# A minibinder against alkyl hydroperoxide reductase C

The target is alkyl hydroperoxide reductase C from Rhodovulum, and the binder is a 64-residue miniprotein. All structures and effects on binding described here come from computer models and have not been tested experimentally.

Target sequence: MSIFHPSGPQDGAQIALHLPRSYRMTVPWLPRIGDIFPDFSAPTTKGPLDFHAWAETGWTVLFGQPGAFTPVCTTELASFAAAQGDFAGRGTRLIGLCVNTCTELEDWCTDIGRIFGVSVDFPMIGDRDGMLAEAFGMHHPKDAGPVPIRKTFILDPALHVRMILSYPARIGRNTEETLRILDALQAQDRLDVATPADWVPGADFLVPASFDRARADAVFGDDWTEIRPYLRVVNAQMHDPASRPGNVLRPPTAAD

Starting design: MKTIRFTVRFQSPEGKEMEYIADFYAPDNVFPAFLEARKESELRHALKLLGSEWRLISFRRKEA

Computed backbone of the complex, before any changes:
């Protein structure tokens, strides 16, 4: 058997990056996945809040919105409010942020209750001067003024940033996608798994790429299957105690 | 998402038959390779319950 590492014609090409002069020298620090999210104090619709003290010991979804009494934001806030029980069932609290006063946000939440029959029971931060929105990257700077970005942070109980979603101003966020990501992150922590593309809660997982066979066997036992050395699938119903369904073993029926 | 049912029939050396049924969730666009990997996993589990001398005689997949 011959072992060699062939190179294709494209492997000789150099990588070149051409950054605009203004871009390369001025990118500010923003919270990234893996960072501890910054502490802050702010007024909210539920009273003044010290963020780390409020958020510790549970998961947090912090979402920024461009402003109250606007159509995309209104549908987003109503949707998160309708899903509060689903987030709470996952040990997760919601907190929103708008460049508005708390009085404006209170009035807006009252009006959402009238329109949609939901109650916004989580705090909304009144970021009236946009200081927190700027610090968290919820505006894209432009010569003609900032462009809003619909940004969502998912934080774990140790306040690490675990996910960041960034949406343009005219695209409403998907609450079910936020819940799906939360389920995947919590499965990762609980079960030591990765999720494949298009994963839905209850579907199979992947063996993490860093696991050698000994570790895969120690963590997953017989509940994993190799498609390729780099693509190994975990049977979620066998590995996850919360998903252990009754597989049925019975004599065949005549309808078979 | 969708629910998938595997129905697997096994036969013992003495000719007894047993049916193993597994219901599970998958994405609507799940790739066939992932379904094949799941089938291998369910076959291993079924034979662990029945005994290694049993053999597969049929396999059916149904989607909801």

Below, residues numbered up to 64 are the binder's, and higher numbers are the target's. The binder's second strand pairs with a target strand through backbone hydrogen bonds from E19 to R250 and from I21 to V248. Its helix lies across a neighboring surface: A37 nestles against T225, I227 and V233, R38 forms a salt bridge with D204, S41 and E42 hydrogen-bond to N235, and R44 reaches the backbone of D222 and W224. Each variant is compared with the baseline, the best design so far, which is initially this one.

1. The first variant makes I21→V and A26→N in the second strand. Predicted binding is weaker. V21 keeps the backbone bond to V248, but being one carbon shorter, it loses isoleucine's contact with R250. N26 gives up alanine's light touch on V200 and A203. Either loss could contribute.

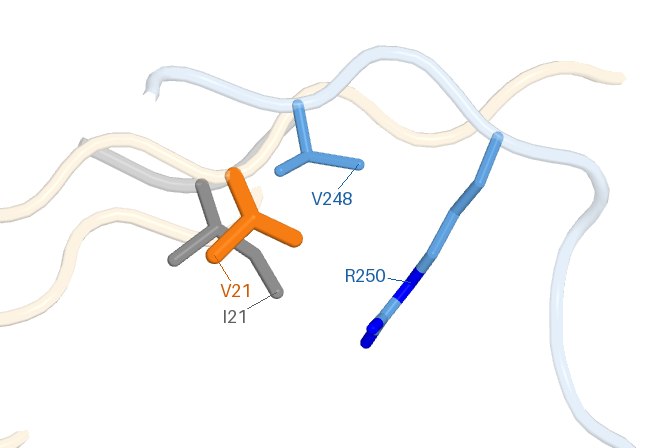
I21→V beside target V248 and R250, with the old side chain gray, the new one orange and target residues blue. In every panel, a dashed line is a polar contact in that particular model; only those that persist from model to model count as bonds in the text.

2. With F34→H and A37→R in the helix, predicted binding is much weaker, and the model cannot place the binder reliably. F34 originally rests against nonpolar P196 and L206, while A37 fits close to T225, I227 and V233. A long, charged arginine probably cannot fit there, though the more polar histidine may also hurt.

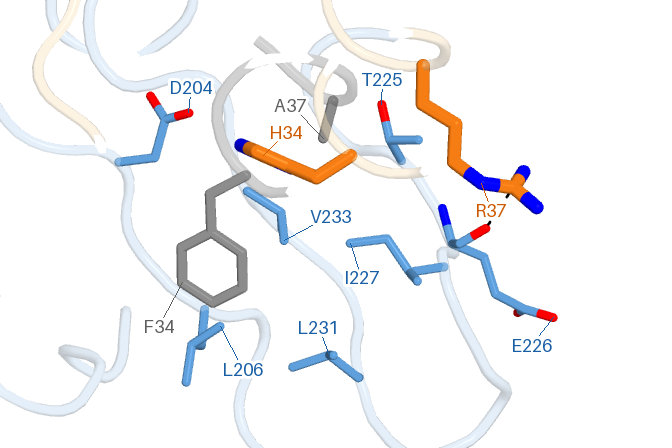
A37→R and F34→H near target L206, T225, I227 and V233.

3. Combining E19→L in the second strand with F34→L and E42→N in the helix gives stronger predicted binding. L19 keeps the backbone bond to R250 and lies against P252 and D256. It sacrifices a salt bridge with R250 but removes a negative charge beside D256, plausibly a good trade. L34 only brushes I227 and V233, and N42 preserves the bond to N235. No single mutation can be credited, and all three enter the baseline.

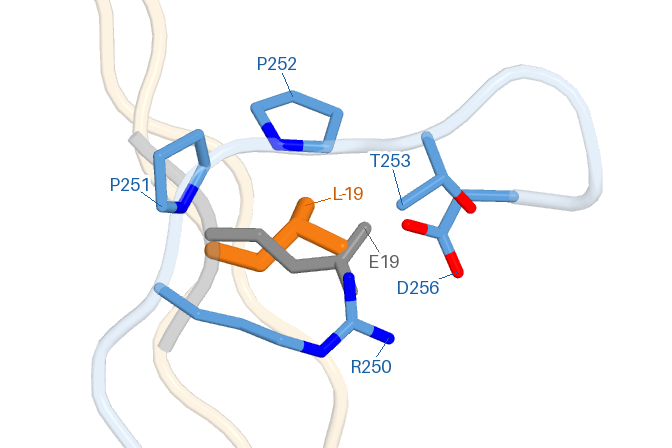
E19→L beside target R250, P252 and D256.

4. The helix mutations E40→K and L49→Q weaken predicted binding. K40 touches T225 as glutamate does, but Q49 meets N247 instead of leucine's nonpolar partner, L249. The binder shifts, and R9 and E17 lose P252 while M18 loses L249. This loosening along the strands may explain the decline.

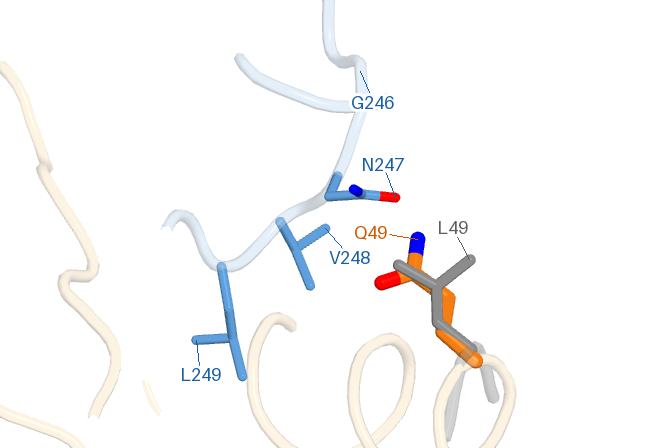
L49→Q near target N247 and L249.

5. Next come D23→M in the second strand and S41→Q and H45→W in the helix. Predicted binding is far weaker. M23 retains the backbone bond to Q237. Q41 exchanges serine's hydrogen bond to N235 for bonds to T225 and V233, and W45 extends beyond M238 to D223 and N235. N42 also loses its bond to N235, suggesting that the larger side chains disturb a useful polar network despite their added contacts.

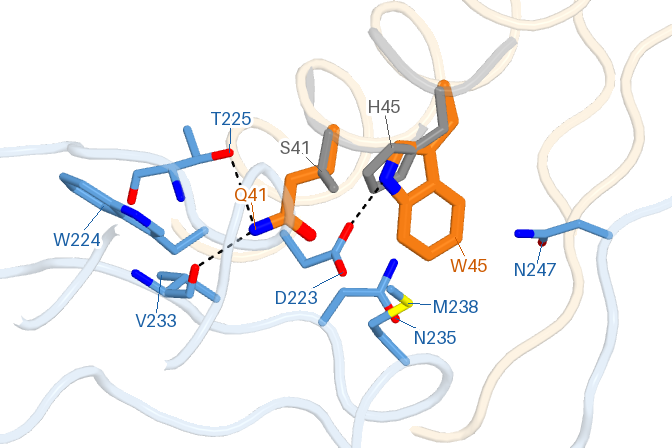
S41→Q and H45→W around target D223, T225, N235 and M238.

6. This variant repeats E40→K and L49→Q, adding V8→L in the first strand and E63→D in the third. Predicted binding is stronger, and all four join the baseline. K40 still meets T225, and Q49 now stays against L249. Comparison with variant 4 points to the added pair, yet neither L8 nor D63 steadily touches the target. They may act through the binder's own fold.

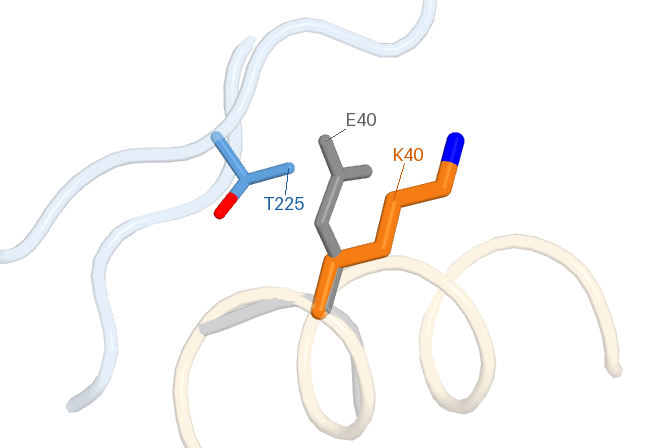
E40→K beside target T225.

7. R9→K in the first strand and Q49→E in the helix leave predicted binding about the same, so the baseline stays. Lysine keeps the positive charge but makes less contact with P252. Glutamate, similar in shape to glutamine, remains against L249. Both swaps appear tolerated.

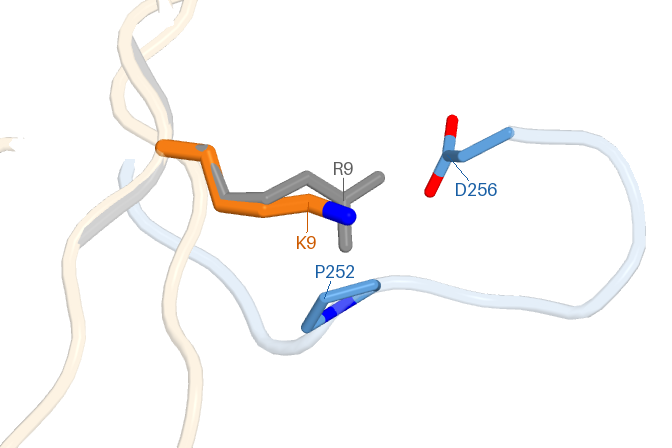
R9→K near target P252 and D256.

8. E17→N, A22→N and D23→Y alter the second strand, and P27→L the following loop. Predicted binding drops sharply. N17 still touches P252, N22 leans more on N247, and L27 retains D198 and V200. However, Y23 loses the backbone hydrogen bond to Q237, and R38 loses its bond to that residue too. Disruption around Q237 is a plausible cause, as is losing proline's rigidity.

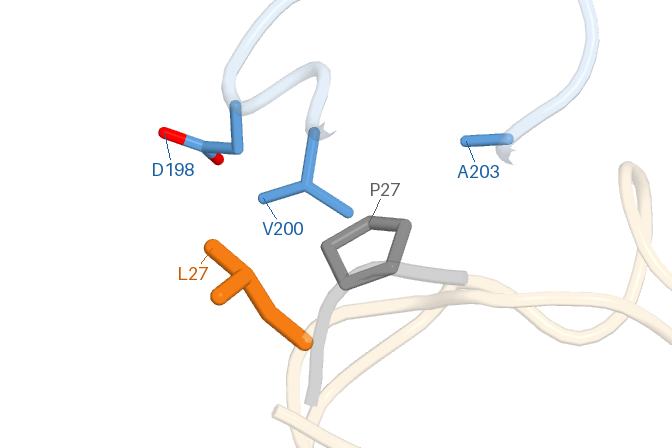
P27→L near target D198, V200 and A203.

9. Pairing A22→I in the second strand with R38→A in the helix yields weaker predicted binding. Isoleucine makes fuller contact with Q237 and N247, but alanine cannot replace arginine's salt bridge with D204 or hydrogen bond to Q237. The bonds from Y20 to N247 and D23 to Q237 also disappear. Extra bulk apparently does not make up for these polar links.

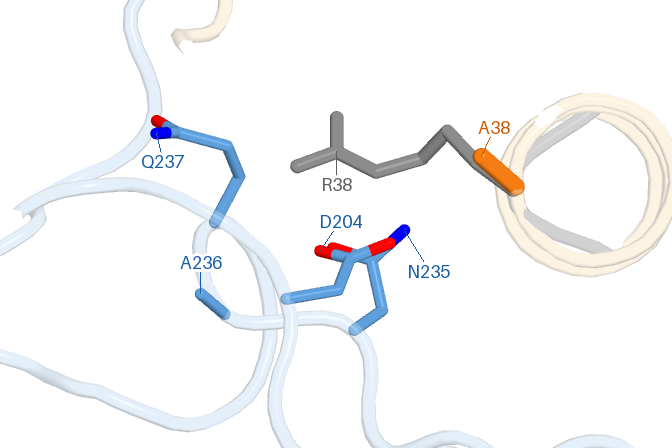
R38→A facing target D204, N235 and Q237.

10. The helix receives L34→E, S41→T and R44→Y. Predicted binding is much weaker. E34 puts a charge where leucine skims nonpolar residues, and makes no lasting contact. T41 meets T225 and loses serine's bond to N235. Y44 abandons arginine's bonds to D222, W224 and T225, merely grazing R213 and D217. The binder shifts, probably because several helix anchors go at once.

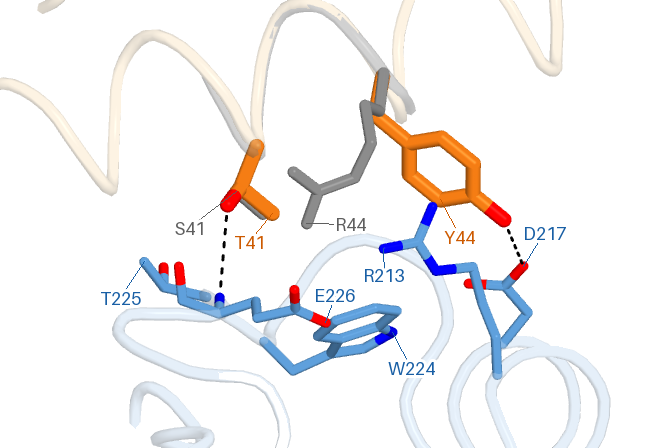
R44→Y and S41→T near target R213, D217, W224 and T225, with the old binder laid onto the new pose.

11. P32→E in the helix and R55→E in the third strand strengthen predicted binding, and both pass into the baseline. Neither position steadily touches the target before or after, so contacts do not explain the gain. Replacing proline might favor the helix, or the added negative charge might matter.

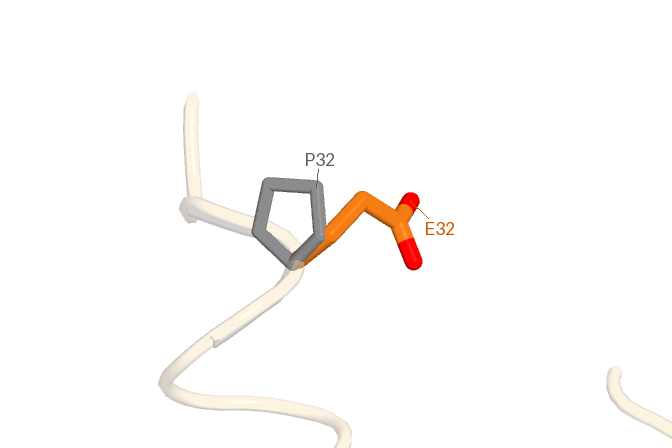
P32→E, with no target residue close enough to draw.

12. With M18→A in the second strand and L34→I and R38→H in the helix, predicted binding is far weaker. Alanine surrenders most of methionine's contact with L249, R250 and P251, while I34 sits much as leucine does. The shorter, usually neutral H38 hydrogen-bonds to D204 but loses the salt bridge and the bonds to N235 and Q237. Positions 18 and 38 are the likelier causes.

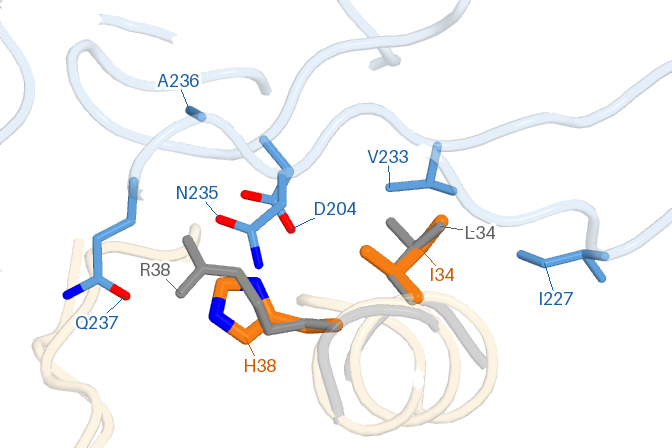
R38→H and L34→I near target D204, I227, V233, N235 and Q237.

13. This variant combines I4→V, L19→E and K62→E, one in each strand, with A33→V in the helix. Predicted binding falls steeply. E19 recovers its salt bridge with R250 and V33 presses closer to I227, but P27 loses V200 and N29 loses contact with D198. The result fits a preference for leucine at 19, though V4 and E62, both out of contact, could affect the fold.

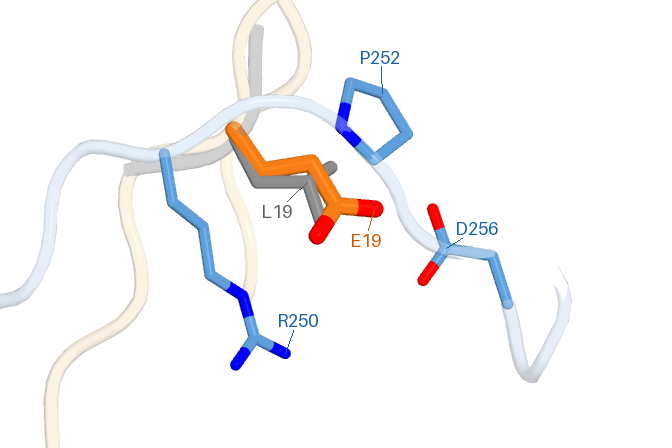
L19→E beside target R250, P252 and D256.

14. A26→F in the second strand accompanies R44→A and Q49→G in the helix. Predicted binding is much weaker, with no dependable placement of the binder. Alanine cannot supply R44's hydrogen bonds to D222, W224 and T225. Glycine removes the side chain that meets L249 and may loosen the helix, while F26 adds bulk near V200 and A203. Any of these could contribute.

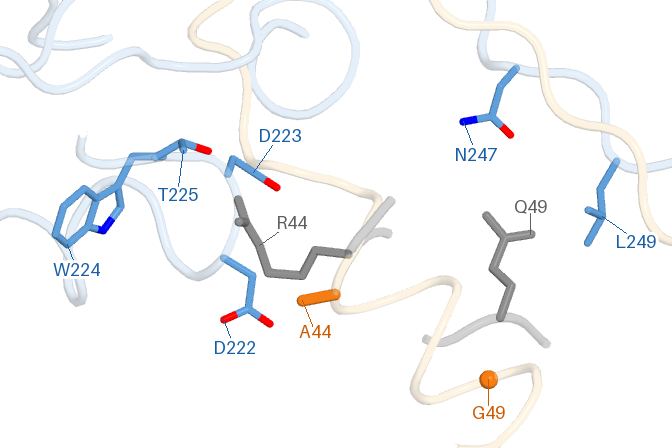
R44→A and Q49→G near target D222, W224, T225 and L249, with the variant laid onto the earlier design's pose.

15. Three second-strand mutations, L19→I, I21→M and A26→F, greatly weaken predicted binding. The backbone bonds to R250 and V248 survive, and F26 only skims V200 and A203, as alanine does. Elsewhere, R9 loses P252, N29 loses contact with D198, and H45 loses its bond to D222. The mutated residues' own contacts do not explain so large a decline.

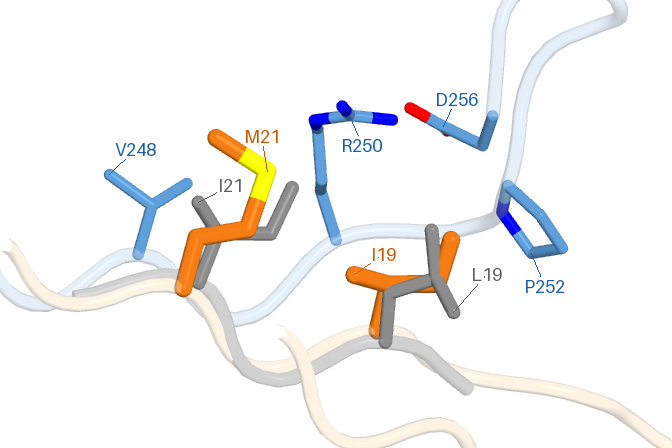
L19→I and I21→M along target V248, R250, P252 and D256.

16. E17→D, A22→L and Y25→G in the second strand are combined with Q49→N in the helix. Predicted binding is far weaker. D17 keeps P252, and L22 rests more fully on Q237 and N247. However, G25 loses the ring that covers G202, and the shorter N49 scarcely reaches L249. Glycine may also destabilize the strand.

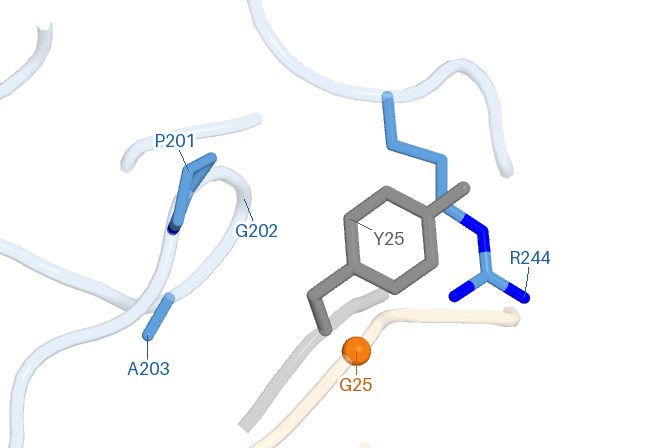
Y25→G near target P201, G202 and A203.

The best design is variant 11, which carries V8→L, E19→L, P32→E, F34→L, E40→K, E42→N, L49→Q, R55→E and E63→D. Its predicted binding is much stronger than the starting design's, and its interface is modeled with confidence.

Final design: MKTIRFTLRFQSPEGKEMLYIADFYAPDNVFEALLEARKKSNLRHALKQLGSEWELISFRRKDA

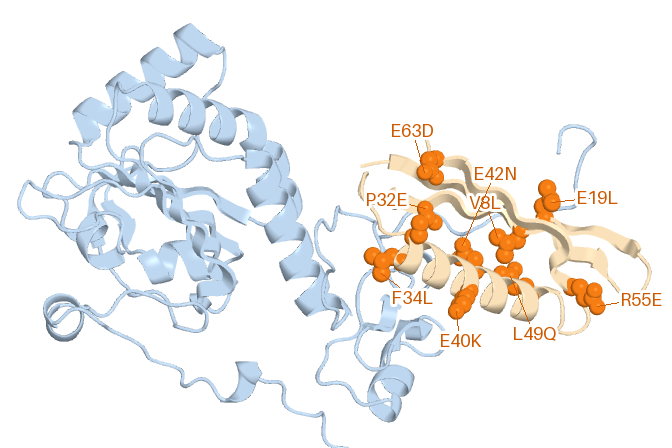
The final complex, with the target pale blue, the binder pale orange and side chains that differ from the start shown as orange spheres.

Because mutations come in groups, preferences at individual positions remain inferences. The predictions favor a binder strand paired with target V248 and R250, with sizable nonpolar side chains in M18, L19 and I21, and with Y25 covering G202. On the helix, they favor a small A37 against T225, I227 and V233, and compact hydrogen-bonding residues, S41 and N42, at N235. Long, positive side chains suit the acidic surroundings: R38 reaches D204, R44 bonds to the backbone of D222 and W224, and K48 pairs with D222. Position 49 accepts glutamine or glutamate against L249.

The predictions argue against enlarging positions 22, 26, 37, 41 or 45, replacing either R38 or R44, or trimming M18 or Y25. More contact is not reliably better when existing hydrogen bonds are lost, and positions away from the interface can also improve predicted binding.